# Nanobody substitutions at the surface of a DUF2141 protein

The target was a DUF2141 domain-containing protein from Cyclobacterium, or possibly one domain of it.

Target sequence: MINQTILILFTLLMGLYLPDNSAQLTIQVEVPDTDSGFVQLLLFKGDKGFPEQATEALETATAKVQSGKAIFKFENLETGIYAVSAFYDADGDGVMRKNLFGIPKDRYGFSNDARAAFSAPTFDSASFSLSLGEHTISFTLK

Starting nanobody (VHH): DVQLQESGGGLVQAGGSLRLSCAASGSISKFYSAGWWRQAPGKEREFVARITRLGSIKLADSVKGRFTISIDSAENTLALQMNRLKPEDTAVYYCFAALFQEYWGQGTQVTVSS

Co-folded model of the target and the binder:
């Protein structure tokens, strides 16, 4: 009787601590020598729209820069292949401005610190895998 | 693609009020910021008001204390409440939204008569 009651209670408590059924992602965006302004971020699942078609992004987010960092947290993500793009936005207006040659005027970056010489990086170069549970990535805006 | 459509413009007496609305084809909560610019005849387009997704509001000095910007998430609209209107507020008012790129509405005319 008492052992059955204790077993049921342990089973209920164990149910409250079930393994994660989704991915959780923390993104640390480094913005060197900066203590103000914002980072605007796009989270892509798969390559569609990467890196700047924001309407194709799974998530969009804004975080304040504090002590050279902006931190983003996403919960309840599906497993799969993702990539991130972000830019520094000093006044928070949300527009990535470009010069006459189509090059961003503000600092920007991609997951894995991906780069390409004469174009935006490929999705594959910026991609990372999310399995169930917690993940942390970081990259730097330059 | 994002489409923005303004409504609520018109003719009003000086000292009166108008409320502009801007409807978005996608979820307005996805944008990094949304706001209003205006252009009077023969002048450059000028900033009026902006709200960011973090809730930060910026207003042009010329409208501060008279205009209020807000987002109605339930109706998926951006609003500009314009009070104590002056003849110099006469312009075409454009809704804009920012999501890496700028997106602009077609504009709505506001005319403030003496």

Numbering runs sequentially along each chain, without an antibody scheme. The target site comprised a face of strands bearing Phe38, Gln40, Leu42, Thr60, Thr62 and Phe87, a helical stretch at Ala54 and Thr55, and a loop from Asp91 to Met96. All three of the nanobody's binding loops (CDRs) reached it. No affinity was measured, and every structure and outcome here is a prediction. Each round made substitutions in the best design so far and was compared with it.

## CDR1 and CDR2 at the strands

Round 1 combined S33H in CDR1 with L54Y in CDR2, and was far inferior by the score. Binder Ser33 had hydrogen-bonded to the backbone of target Asp93, while binder Leu54 lay against target Phe38 and Thr62. The variant could not be placed reliably. Either ring may have been too bulky, and both were dropped.

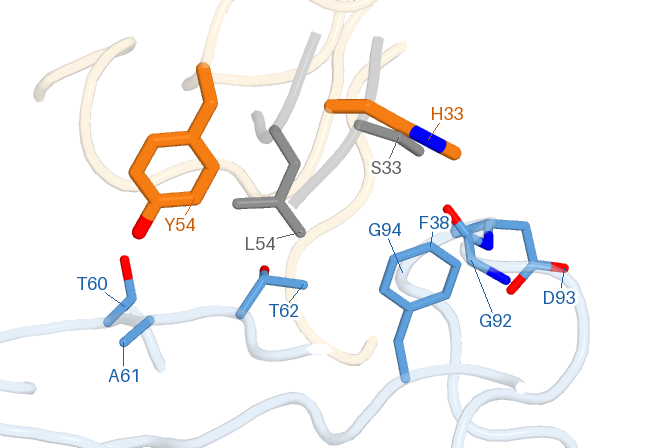
S33H and L54Y near target Phe38, Thr62 and Asp93, with old side chains in gray, new ones in orange and target residues in blue. The close-ups each come from a single predicted structure, whose polar contacts are dashed; the text counts only contacts that most of the models share.

In round 2, K30R in CDR1 proved superior and was carried forward. The lysine had hydrogen-bonded to the backbone of target Ala57, and the arginine reached the backbones of both Ala57 and Leu58. A main-chain bond to target Thr60 persisted. Arginine's several hydrogen-bond donors plausibly suited neighboring carbonyls. Binder Val2 and Phe31 also met target Thr55, although binder Tyr32 lost its bond to target Leu41.

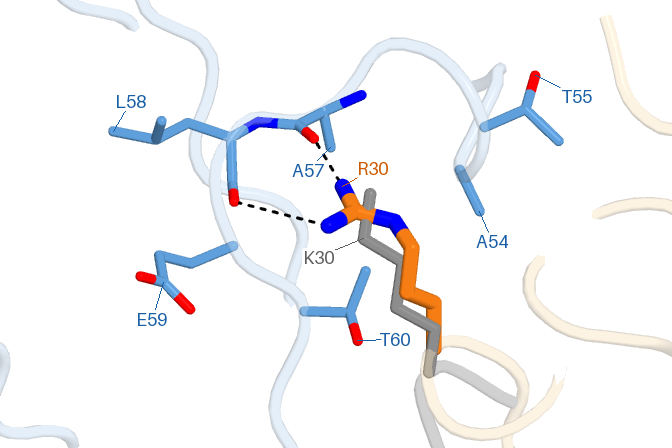
K30R beside target Ala57, Leu58 and Thr60.

Round 3 paired Y32F in CDR1 with S56I in CDR2, giving a superior design that kept both. The tyrosine had touched target Gln40, Thr62, Asp93 and Gly94, whereas the phenylalanine rested against Gln40, Leu42, Thr60 and Gly94. The serine had made no lasting contact, but the isoleucine reached target Phe38. Both changes offered nonpolar surface to hydrophobic side chains, so neither could be credited alone.

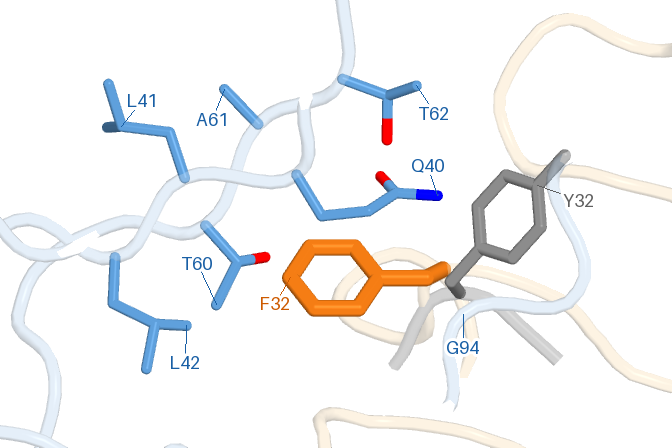
Y32F among target Gln40, Leu42, Thr60 and Gly94.

F32Y and L54T, in round 4, were inferior by the score. The tyrosine returned to its previous contacts, away from target Leu42. The shorter, more polar threonine kept target Phe38 but lost Thr62, and binder Ile56 left Phe38. Thinner coverage of the strands may have been the cost.

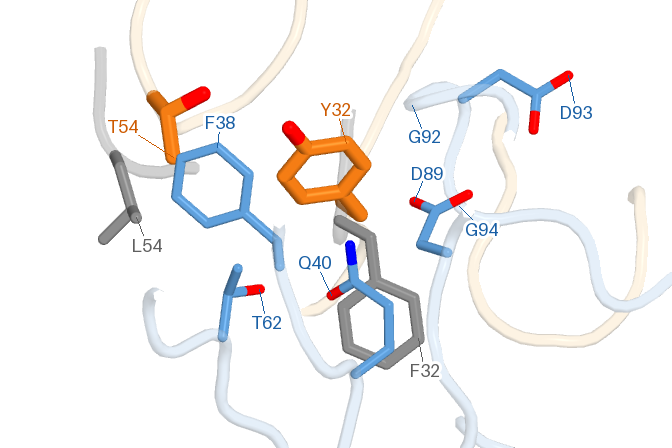
F32Y and L54T near target Phe38, Gln40 and Thr62.

Round 5 introduced F32V and S33T, and the result was far inferior. Valine retained target Gln40 and Gly94 but fell short of Leu42 and Thr60. Threonine preserved the serine's contacts with target Asp93. The missing ring was a plausible cause, though the threonine's added methyl group could not be excluded.

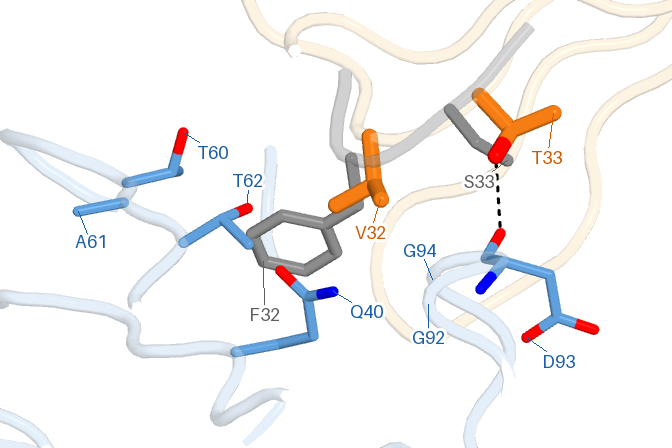
F32V and S33T near target Gln40, Asp93 and Gly94.

Round 6 made two CDR2 substitutions, R50V and L54R, which were far inferior by the score and left no dependable model of the complex. Binder Arg50 had bonded to the backbone of target Asp91 and lain against Asp93. Valine could not supply that bond or a positive charge beside this acidic loop, and arginine at position 54 replaced a hydrophobic partner of target Phe38. Either change could have mattered.

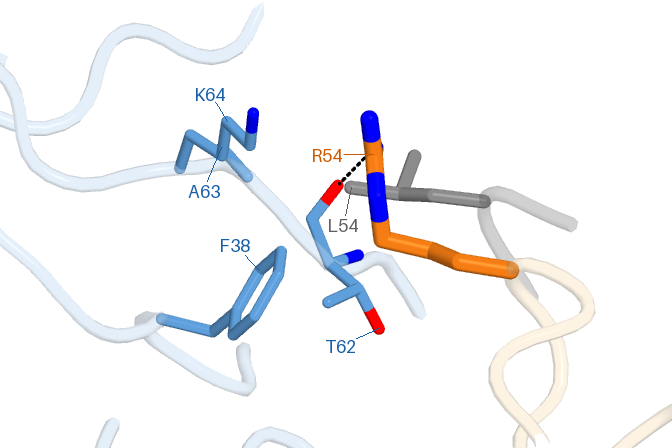
L54R near target Phe38, Thr62 and Lys64.

## The three CDRs between the strands and the acidic loop

With R53Q in CDR2 and F100Q in CDR3, round 7 was superior by the score and became the best design so far. Binder Arg53 had engaged target Thr60. The glutamine bonded to both Thr60 and Thr62, including the latter's backbone, and touched Ala61. An amide both donates and accepts hydrogen bonds, which may have suited the two hydroxyls.

Binder Gln100 gave up the phenylalanine's contacts with target Leu42 and Glu52, but kept Phe87, Met96 and the main-chain bonds to Gly94 and Met96. Meanwhile binder Phe32 gained target Leu41 and Phe87, and binder Leu99 gained target Thr55. Removing one ring may have let another settle deeper, but the two substitutions were not separated.

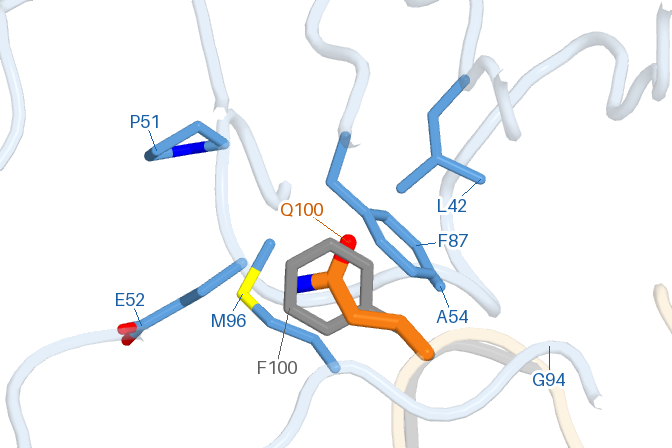
F100Q near target Leu42, Phe87, Gly94 and Met96.

Round 8, with F32N and I56Y, came out far inferior. Binder Phe32 had spanned the target's strands from Leu41 and Leu42 to Thr60, Ala61 and Phe87. Asparagine formed a hydrogen bond to target Gln40 but otherwise touched only Gly94. Tyrosine kept the isoleucine's contact with target Phe38. The new bond probably could not repay so much lost packing, although the tyrosine may have contributed.

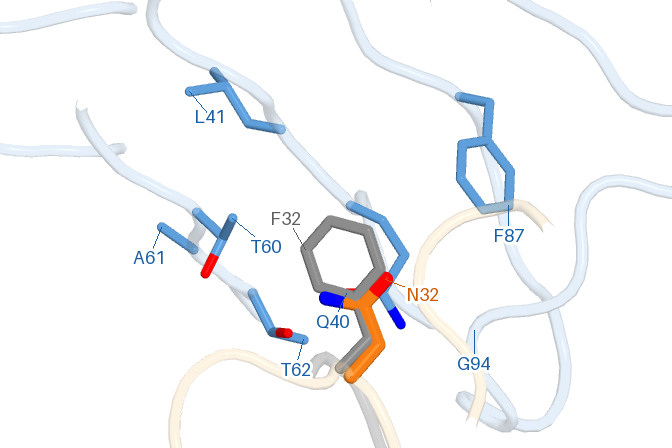
F32N near target Gln40, Leu41, Phe87 and Gly94.

The single CDR2 substitution of round 9, T52Y, was far inferior by the score. The threonine had only grazed target Gly92, and the variant had no trustworthy placement. A lightly engaged position need not have spare room, and the ring may have crowded the target loop.

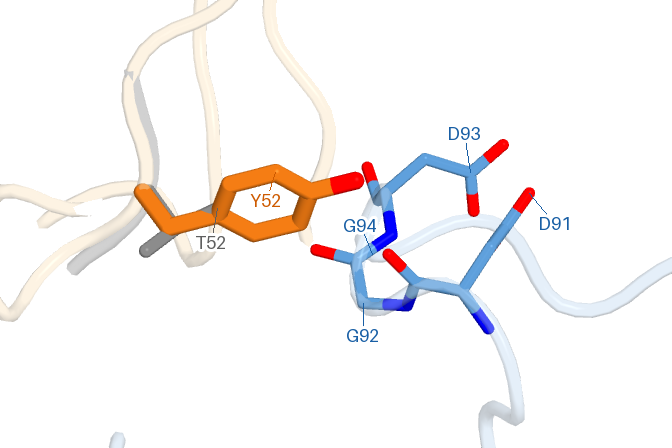
T52Y near target Asp91, Gly92 and Asp93, overlaid on the earlier design's pose.

In round 10, F32I with S33Y was far inferior, and its binding mode was unresolved. Isoleucine remained hydrophobic but lacked the flat ring that had covered the strands. Tyrosine put a large group where the small serine had bonded to target Asp93. The two effects could not be distinguished.

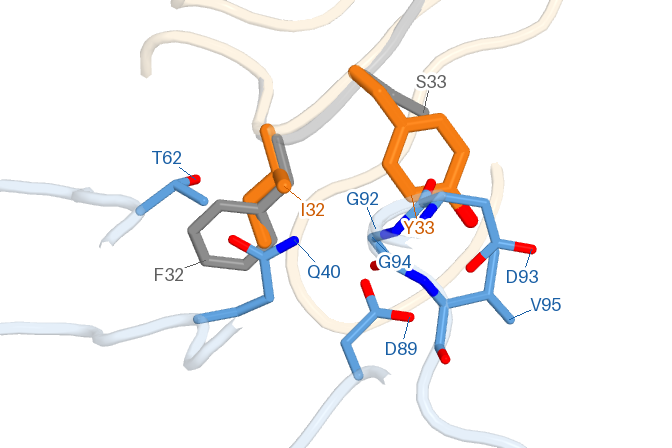
F32I and S33Y near target Gln40, Asp93 and Gly94, superimposed on the earlier design's pose.

Round 11 combined F32V and L54V into a far inferior design, which could not be positioned with confidence. Both valines were smaller than the residues they replaced. They may have lacked the reach for target Leu42 and Phe87 from position 32, and for Phe38 and Thr62 from position 54.

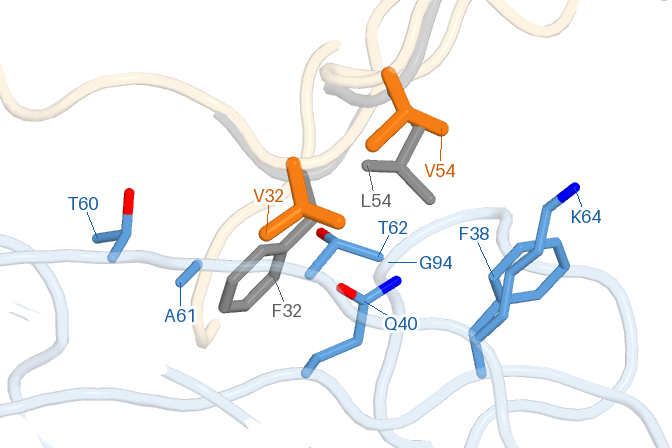
F32V and L54V near target Phe38, Gln40 and Thr62, laid over the earlier design's pose.

S33G in CDR1 and L99Y in CDR3 made round 12 far inferior by the score, with no reliable complex. Glycine removed the hydroxyl beside target Asp93 and may have loosened CDR1. Binder Leu99 had fitted against target Ala54, Thr55 and Thr60, where tyrosine may have been too large.

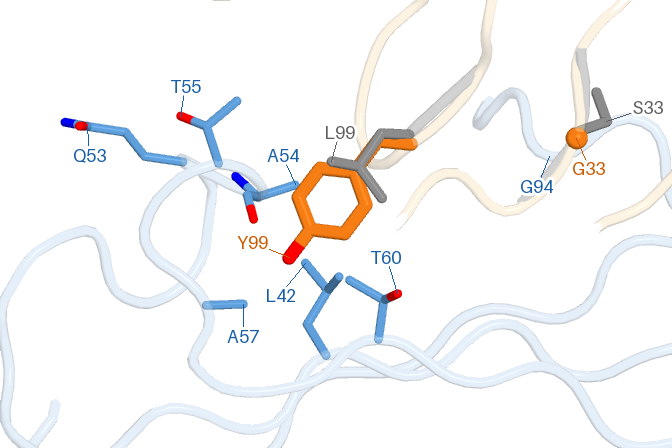
L99Y and S33G with target Ala54, Thr55, Thr60 and Gly94, overlaid on the earlier design's pose.

## CDR1 and the neighboring Phe38 patch of the target

Round 13 tested F32Y with L54G and was inferior. The tyrosine retained most of the ring's contacts and bonded to the backbone of target Leu41, while losing Leu42 and Thr60. Glycine abandoned target Phe38 and Thr62. Binder Thr52 reached Phe38 and binder Arg50 engaged target Gly92, but these gains apparently did not compensate.

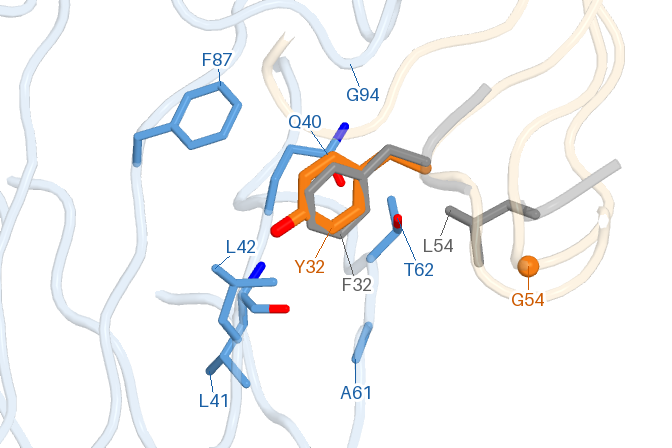
F32Y and L54G with target Gln40, Leu41, Thr62 and Phe87.

S33Y alone, in round 14, was far inferior by the score. The tyrosine still touched target Asp93 but lost the serine's bond to its backbone, and binder Arg50 lost both Asp91 and Asp93 of the target. The ring thus appeared to disturb a neighbor's grip as well as its own. This substitution could have accounted for much of the loss in round 10.

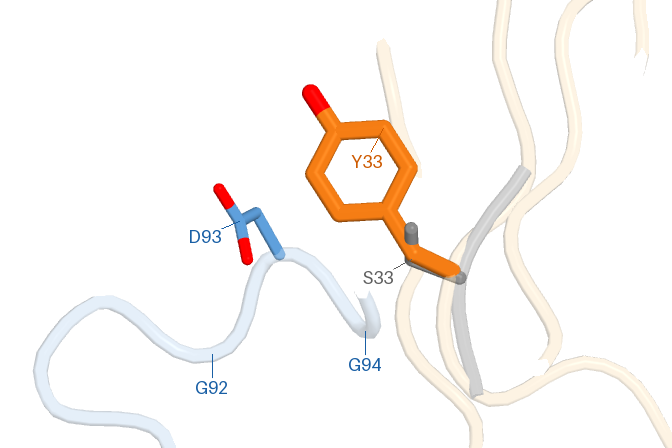
S33Y beside target Gly92, Asp93 and Gly94.

Round 15 joined F32Y and S33Y, and was far inferior. No credible arrangement emerged, so the contacts with the target's strands and Asp93 could not be followed. Given round 14, the tyrosine at position 33 was the likelier cause.

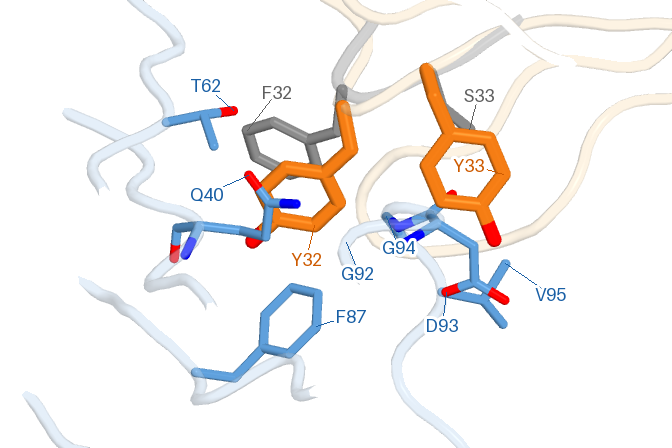
F32Y and S33Y near target Gln40, Phe87 and Asp93, superimposed on the earlier design's pose.

In round 16, F32Y alone was about equal by the score and was not adopted. The tyrosine traded contacts with target Leu42 and Thr60 for a hydrogen bond to the Leu41 backbone, and binder Gln100 gained a bond to the backbone of target Glu52. Either ring therefore seemed acceptable. This implicated L54G in the loss of round 13. Less firmly, because the backgrounds differed, it pointed to L54T in round 4 and to S56I as a source of the gain in round 3.

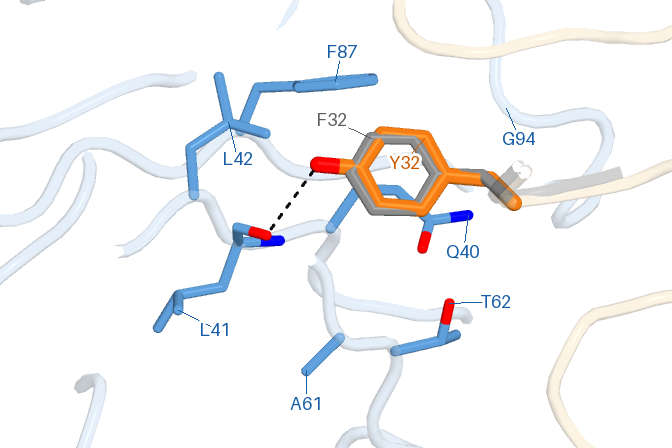
F32Y among target Gln40, Leu41, Leu42 and Phe87.

Round 17 brought together R30F and L54V, and the design was far inferior, with an uncertain placement. Phenylalanine could not reproduce the arginine's side-chain bonds to the backbones of target Ala57 and Leu58. Valine shortened the side chain that had faced target Phe38 and Thr62. Neither substitution was tested alone.

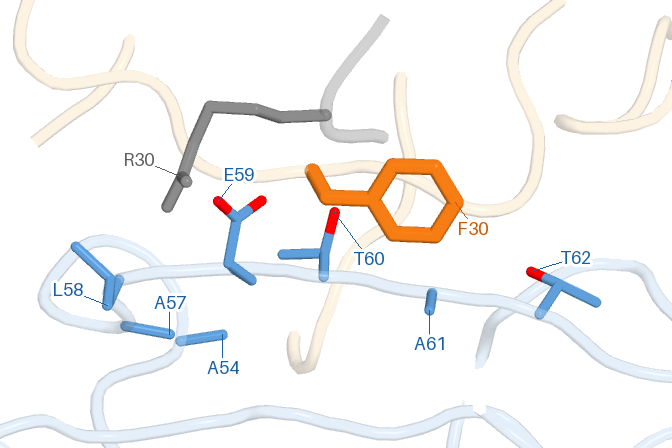
R30F near target Ala57, Leu58 and Thr60, laid over the earlier design's pose.

## The complete interface

The best design overall came from round 7 and carried K30R, Y32F, R53Q, S56I and F100Q. By the score it was far superior to the starting nanobody, and its interface was predicted with confidence.

Final sequence: DVQLQESGGGLVQAGGSLRLSCAASGSISRFFSAGWWRQAPGKEREFVARITQLGIIKLADSVKGRFTISIDSAENTLALQMNRLKPEDTAVYYCFAALQQEYWGQGTQVTVSS

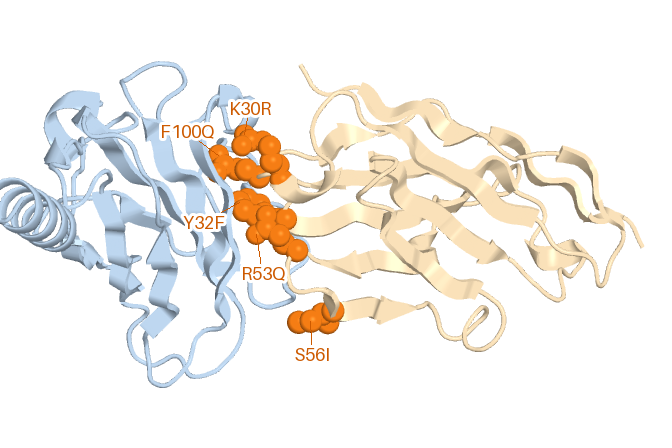
The final complex, with the target in pale blue, the binder in pale orange and side chains that differ from the start as orange spheres.

Across the target's strands, the predictions favored an aromatic ring, phenylalanine or tyrosine, at binder position 32. They favored hydrophobic cover of target Phe38 by binder Leu54 and Ile56, with binder Leu99 against the helical stretch. Polar contacts surrounded this center: binder Arg30 bonded to the backbones of target Ala57 and Leu58, and binder Gln53 to target Thr60 and Thr62.

At the acidic loop, the preferred models kept the small binder Ser33 and the positive Arg50. Binder position 100 paired its main chain with target Gly94 and Met96 and needed no aromatic ring, at least alongside Gln53.

The predictions most clearly disfavored tyrosine at binder positions 33 and 52 and removal of the Leu54 side chain. Nonaromatic residues at position 32, other replacements of Ser33 or Leu54, and the substitutions R30F, R50V, I56Y and L99Y also appeared only in inferior designs, but always with a second change, so those cautions were less certain.